# Nanobody side chains at the surface of FliT

The target was the flagellar protein FliT from Halomonadaceae: MMAASEVLAGYEQLLQRSSAMLELARGGDWPELVAEESAYVTAVETLKRLEADCRLGETEAQRKAELLERILEQDVETRRRLESRRDELSALIGNTRRSQDANRAYRDGGQAVPFRQGHE

The starting nanobody, numbered sequentially along its chain, was: QLQLQESGPGLVKPSETLSLTCTVSGGSIIGDFYYWGWIRQPPGKGLEWIGDIYYSGITIYNPSLENRVTISVDTSKNQFSLKLSSVTAADTAVYYCARGPLGFARPDGYDVRGQGTLVTVSS

Co-folded model of the target and the binder:
Amino acid sequence: MMAASEVLAGYEQLLQRSSAMLELARGGDWPELVAEESAYVTAVETLKRLEADCRLGETEAQRKAELLERILEQDVETRRRLESRRDELSALIGNTRRSQDANRAYRDGGQAVPFRQGHE
Amino acid sequence: QLQLQESGPGLVKPSETLSLTCTVSGGSIIGDFYYWGWIRQPPGKGLEWIGDIYYSGITIYNPSLENRVTISVDTSKNQFSLKLSSVTAADTAVYYCARGPLGFARPDGYDVRGQGTLVTVSS
């Protein structure tokens, strides 16, 4: 059974990563945003496993809820900026003659401009 | 084992509202670590993200669709839904519901997906 303080520290660190991603999105630093998002996803999986073996008391659960709400607020804004950037690129390549070249550039890196991926 | 199943009309007339429901079984829609989303694939094209909802009701939509899209959740039925208004032939696609972990910035971060349902927009 994990201590509640370790779980809360995990949420604090997730909030810091969420804040870093938002700053990268605001600055248009998309390659570093992609790298930071990978670390964020790993941190989420780790936290999920930690919390599965932990009981939070009422005070800790309230603190967790506050942290998660702040994380979600930031992540919504980061996601909105990322999707707006993707839409700008799509609008630029939406002219018929350039779709294939832009699609190659968009997909060429395999790890390029962030977009939600469905891995199977 | 968690499963997602899309349901709704397969044929929608132009200018009307496309309406789909995703039923979640084998697990709960209530959970802190997941978003629930809708994606679609028009014929011969790649996947297009429509939007996500957290079980609390927080939503985010693809900006290109946000004027026409509403995603909602009904935790008591373990379901979430999609409404897309004012449809045209361009909205013909296979529609999938999906679950993804927190980490929303990844373009395709879903870990569970339904089988998909074809919706055709035609007169």

Every effect described here, like every structure, rests on computational prediction rather than measurement.

## CDR2 and the facing helix

In trial 1, the variant carrying p.Asp32Ala and p.Ile58Leu was predicted to bind the target better than the starting design. In CDR1, Ala32 kept contact with target Leu68, giving up a salt bridge to Lys64 but escaping the like charge of Glu51. In CDR2, Ile58 had touched only target Leu72, whereas leucine also reached Glu73 and Val76 as the binder shifted. Less repulsion or broader packing may have helped, and both changes were carried forward.

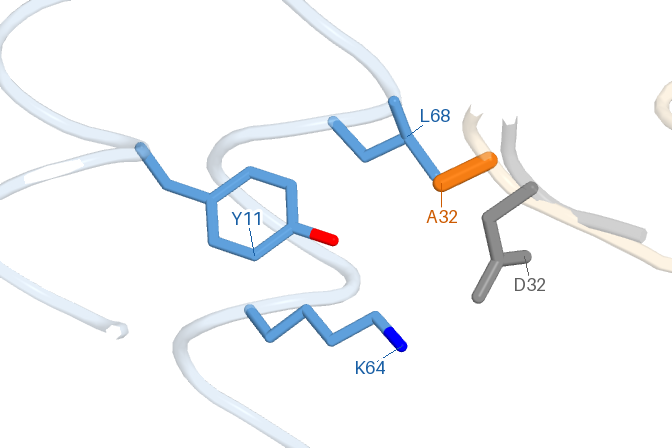
The p.Asp32Ala change, with the old side chain gray, the new one orange, and target Tyr11, Lys64 and Leu68 blue. Dashes in these pictures mark polar contacts in a single prediction; the discussion ignores those that don't recur across predictions.

For p.Tyr54Arg with p.Leu102Glu, in trial 2, predicted binding was far lower. Binder Tyr54 had rested on target Leu72 and Val76 and hydrogen-bonded to Arg79, while Leu102 in CDR3 had lain against target Tyr40 and Val44. The variant could not be placed reliably, but charged side chains plausibly suited these largely nonpolar patches poorly.

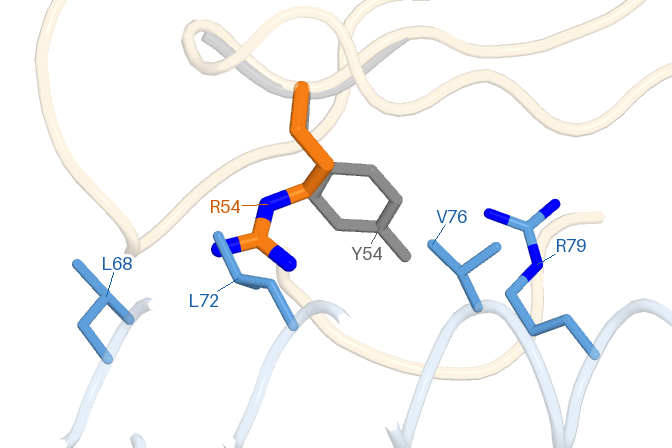
The p.Tyr54Arg change, overlaid on the earlier pose beside target Leu72, Val76 and Arg79.

In trial 3, the modelled binding of the p.Ile60Trp and p.Asp108Phe variant fell far short of the best design so far. Binder Ile60 had contacted target Arg79 and Arg80, but the bulkier tryptophan met Leu72 and Val76 in a shifted pose. Binder Asp108 had formed a salt bridge with target Arg116, whereas phenylalanine only grazed Arg79 and Glu83. Either change could have been responsible.

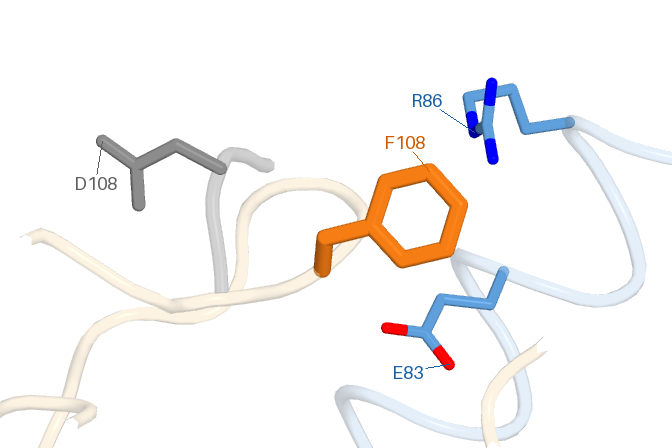
The p.Asp108Phe change near target Glu83 and Arg86, with the old binder overlaid on the new pose.

Trial 4's variant, with p.Thr59Asp and p.Gly100Ala, was expected to bind better. Binder residue 59 kept its backbone hydrogen bond to target Arg80 and, as aspartate, added a salt bridge to it. Binder residue 100 made no lasting target contact in either form. The pose shifted, bringing binder Tyr35 against target Arg79 and pairing binder Arg106 with target Glu83. The new charge pairs offered a likely explanation, although alanine might have helped shape CDR3. Both changes joined the best design so far.

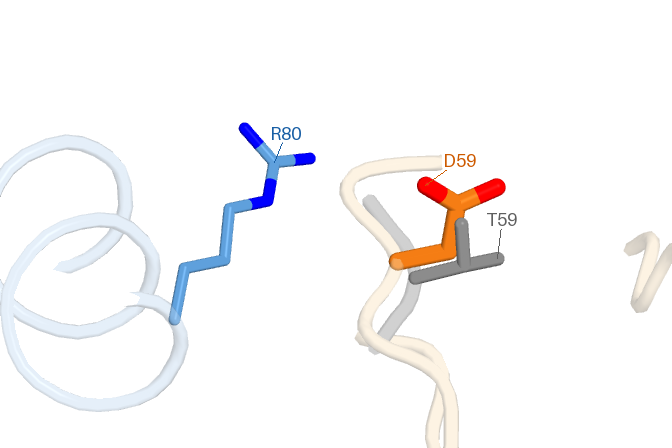
The p.Thr59Asp change beside target Arg80.

## The binder's aromatic rings around target Arg79

For p.Tyr35Phe with p.Leu102Ser, in trial 5, computed binding was much lower. Binder Tyr35 had leaned on target Arg79, and binder Leu102 on target Val44 and Leu72. No dependable pose emerged. A small, polar serine probably could not replace leucine's hydrophobic contacts, though the missing tyrosine hydroxyl may also have mattered.

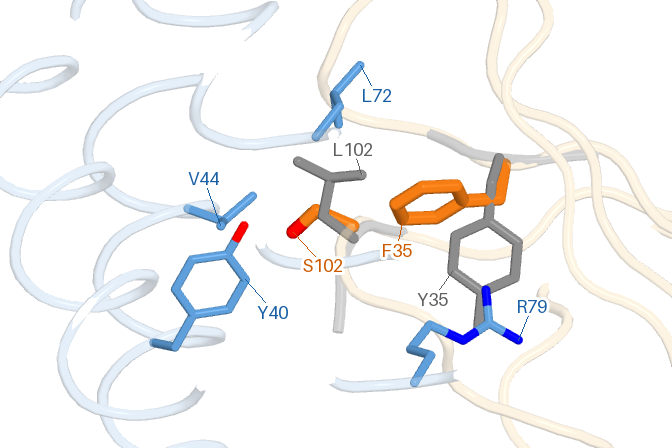
The p.Leu102Ser and p.Tyr35Phe changes, overlaid on the earlier pose near target Val44, Leu72 and Arg79.

In trial 6, the p.Tyr35Phe and p.Ala105Tyr variant greatly underperformed the best design so far in predicted binding. Binder Phe35 scarcely reached target Arg79. Binder Ala105 had only brushed target Glu37, whereas tyrosine lay against Arg79 and hydrogen-bonded to Asp75. Meanwhile, binder Phe104 lost its contacts with target Met21 and Glu37, suggesting that the new ring had displaced a useful neighbour.

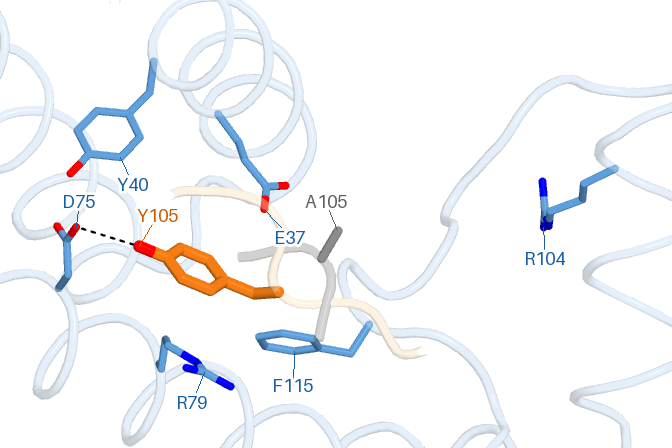
The p.Ala105Tyr change among target Glu37, Asp75 and Arg79.

The p.Ile60Trp and p.Phe104Asn variant of trial 7 was predicted to bind far worse. Binder Phe104 had nestled among target Met21, Glu37, Asp75, Thr78, Arg79 and Leu82. Asparagine made only glancing contacts, presumably being too small and polar for that site. The binder adopted a different pose, with its Trp60 on target Val76 instead of Arg79 and Arg80, so the lost ring was not the only suspect.

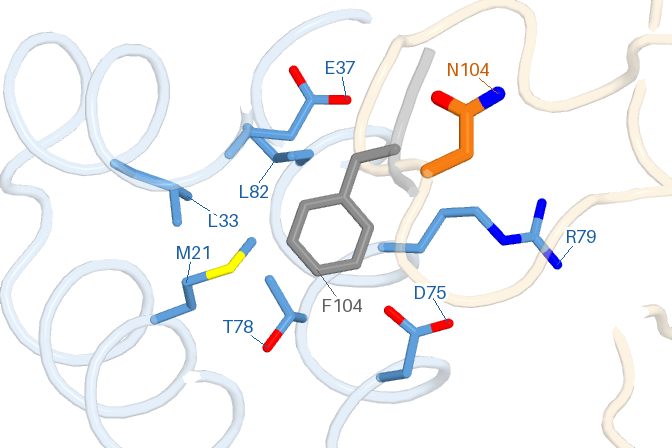
The p.Phe104Asn change among target Met21, Glu37, Thr78, Arg79 and Leu82.

For p.Tyr35Met with p.Tyr54Trp, in trial 8, expected binding dropped steeply. Both binder tyrosines had engaged target Arg79, and the one at position 54 had also covered target Leu72 and Val76. Methionine lacks a ring and tryptophan lacks a hydroxyl, so the fit around the arginine may have suffered, but the variant's placement was too uncertain to tell.

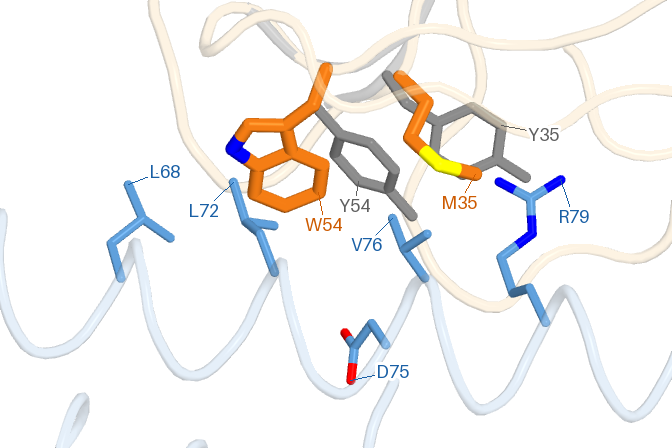
The p.Tyr54Trp and p.Tyr35Met changes, overlaid on the earlier pose near target Leu72, Val76 and Arg79.

## Charged patches of the interface

In trial 9, the modelled binding of the p.Asp59Thr and p.Ile60Leu variant trailed the best design so far. Binder Leu60 preserved isoleucine's contacts with target Arg79 and Arg80, but binder Thr59 lost both the salt bridge and the backbone hydrogen bond to target Arg80. Binder Arg106 also parted from target Glu83. The broken charge pairs seemed the likeliest cause.

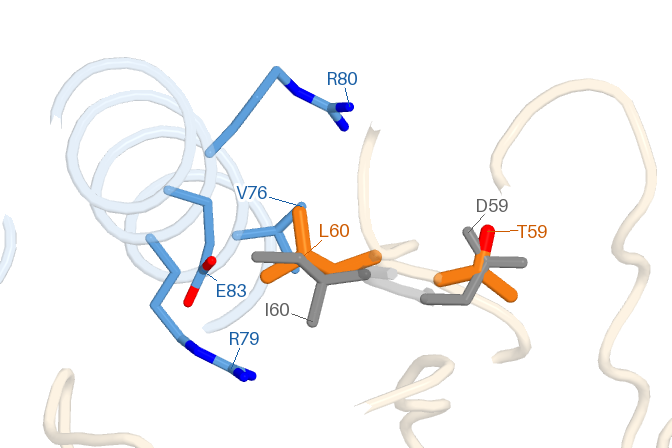
The p.Ile60Leu and p.Asp59Thr changes beside target Arg79, Arg80 and Glu83.

Trial 10's variant, with p.Leu102Gln and p.Arg106Tyr, was computed to bind much worse. Glutamine put a polar amide where binder Leu102 had met target Val44 and Leu72. Tyrosine removed the binder charge that had paired with target Glu83, although that charge had also sat close to target Arg86. No reliable pose was found, and any relief from repulsion apparently failed to offset the losses.

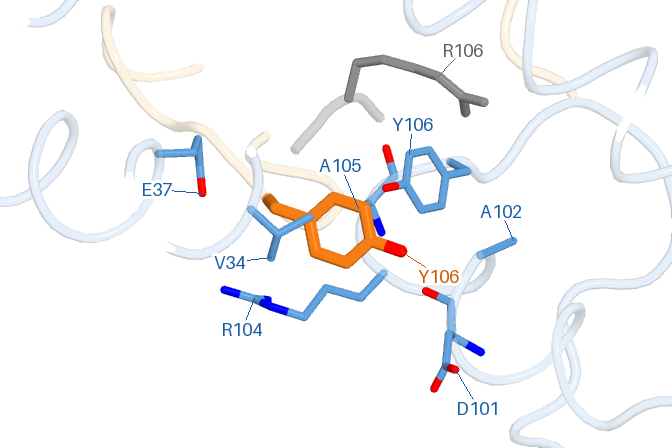
The p.Arg106Tyr change, overlaid on the earlier pose with target Val34, Glu37 and Asp101.

In trial 11, the p.Ile60Ala and p.Gly103Arg variant lagged far behind the best design so far in predicted binding. Binder Gly103 had hardly touched the target, whereas arginine lay along target Tyr40 and Val41 and formed a salt bridge with Glu37. However, binder Ala60 met target Val76 instead of Arg79 and Arg80, and binder Tyr54 and Asp59 lost their hydrogen bonds to those arginines. That disruption of CDR2 seemed to outweigh the added bridge.

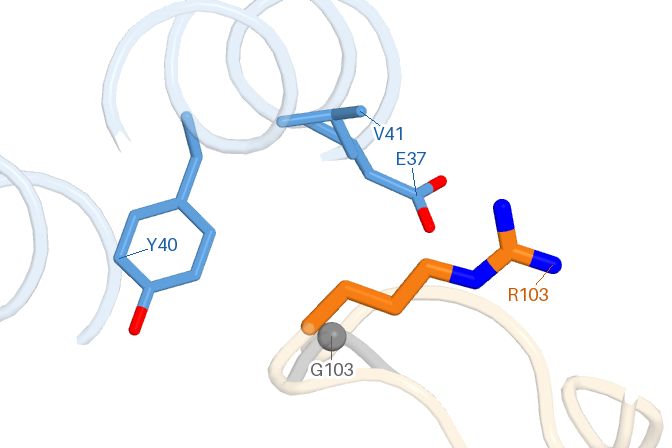
The p.Gly103Arg change beside target Glu37, Tyr40 and Val41.

For p.Ala32Asp with p.Pro107Tyr, in trial 12, modelled binding was far lower. Binder Asp32 regained its salt bridge to target Lys64 but again approached the negative Glu51, and both it and binder Phe33 lost contact with target Tyr11. Binder Pro107 had made no stable contact, and tyrosine merely skimmed target Arg86. Renewed repulsion would fit trial 1, though removing proline may also have loosened CDR3.

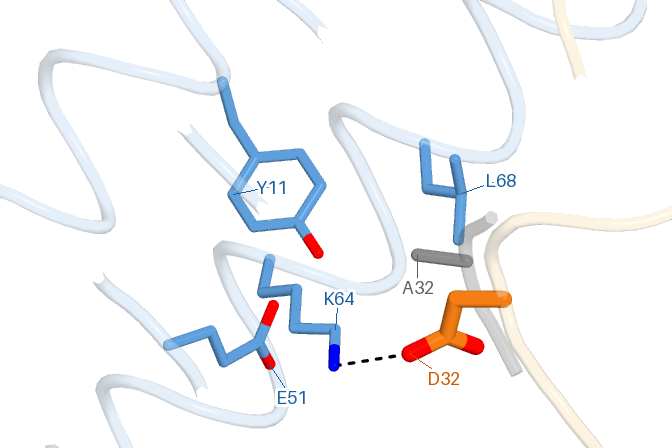
The p.Ala32Asp change among target Tyr11, Glu51, Lys64 and Leu68.

## Packing surfaces of CDR1 and CDR2

The p.Gly31Pro and p.Ile60Ala variant of trial 13 was expected to bind far worse. Binder Gly31 had no consistent target contact, and the variant had no trustworthy pose, so contacts could not explain proline's role. It may have strained CDR1, while alanine removed most of the binder side chain that had rested on target Arg79 and Arg80.

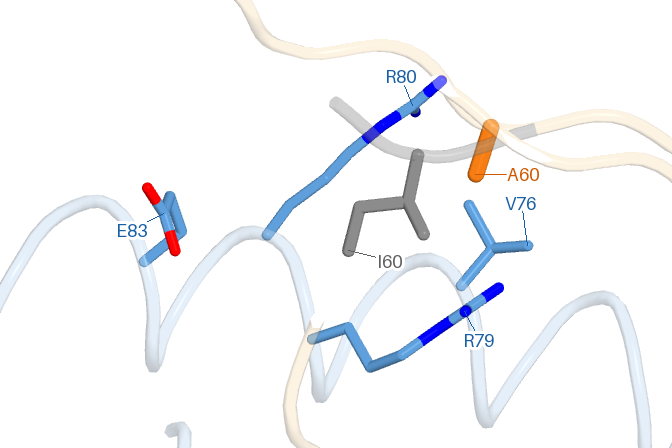
The p.Ile60Ala change near target Val76, Arg79 and Arg80.

For p.Leu58Ser with p.Asp59Thr, in trial 14, predicted binding fell sharply. Binder Leu58 had spanned target Leu72, Glu73 and Val76, and binder Asp59 had paired with target Arg80. The variant's position was uncertain, but losing a hydrophobic contact and the adjacent charge together plausibly undermined CDR2.

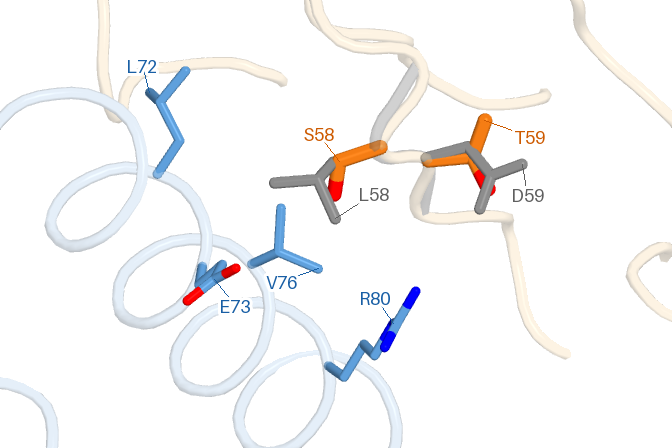
The p.Leu58Ser and p.Asp59Thr changes, overlaid on the earlier pose near target Leu72, Val76 and Arg80.

In trial 15, the computed binding of the p.Phe33Gly and p.Leu58Ile variant was far below that of the best design so far. Binder Phe33 had lain against target Tyr11, Leu47, Lys48 and Glu51, and glycine left no side chain to cover them. Isoleucine at binder position 58 had earlier reached less of the helix than leucine. Both changes probably cost packing, although no convincing pose was available to show it.

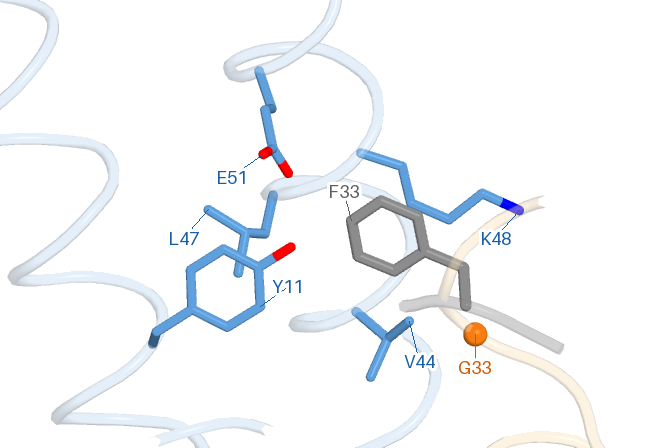
The p.Phe33Gly change among target Tyr11, Leu47, Lys48 and Glu51.

Trial 16's variant, with p.Leu58Arg and p.Asp108Tyr, was predicted to bind worse. Binder Arg58 retained leucine's contacts and added a salt bridge to target Glu69, while binder Tyr108 settled against target Arg107, which aspartate had only grazed. Yet the pose shifted, and binder Tyr35 and Tyr54 lost their interactions with target Arg79. The local gains apparently came at the expense of more useful contacts.

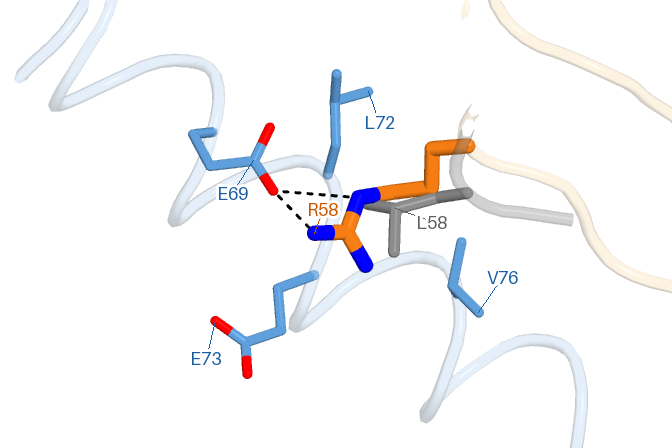
The p.Leu58Arg change beside target Glu69, Leu72, Glu73 and Val76.

## The whole interface

The best design overall came from trial 4 and carried p.Asp32Ala, p.Ile58Leu, p.Thr59Asp and p.Gly100Ala. Its interface was modelled with confidence, and its predicted binding was far better than that of the starting design.

Its sequence was: QLQLQESGPGLVKPSETLSLTCTVSGGSIIGAFYYWGWIRQPPGKGLEWIGDIYYSGLDIYNPSLENRVTISVDTSKNQFSLKLSSVTAADTAVYYCARAPLGFARPDGYDVRGQGTLVTVSS

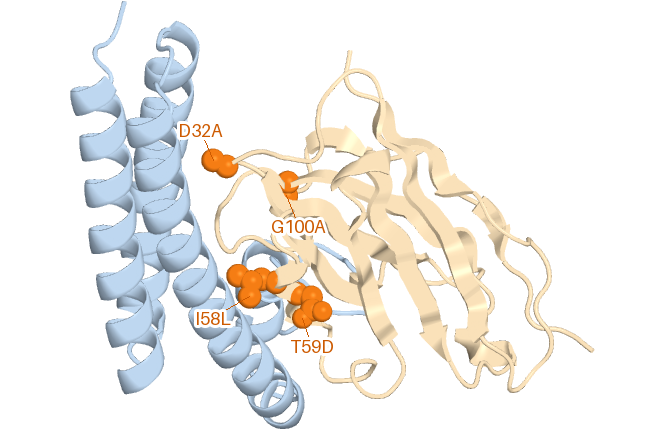
The final complex, with the target pale blue, the binder pale orange and the side chains that differ from the start as orange spheres.

Because changes came in pairs, the needs of single positions remained inferences. The predictions favored a binder that surrounded target Arg79 and Arg80 with tyrosines at 35 and 54, aspartates at 52 and 59, and a medium-sized aliphatic side chain at 60. They also favored hydrophobic cover from binder Phe33, Leu58, Leu102 and Phe104, a small neutral residue at 32 near target Glu51, and binder Arg106 opposite target Glu83.

The predictions disfavored variants with polar or charged residues at binder position 102, tryptophan or alanine at 60, or replacements for the aromatic residues at 33, 35, 54 and 104. New salt bridges and larger rings brought no predicted benefit when the established contacts around target Arg79 were lost with them.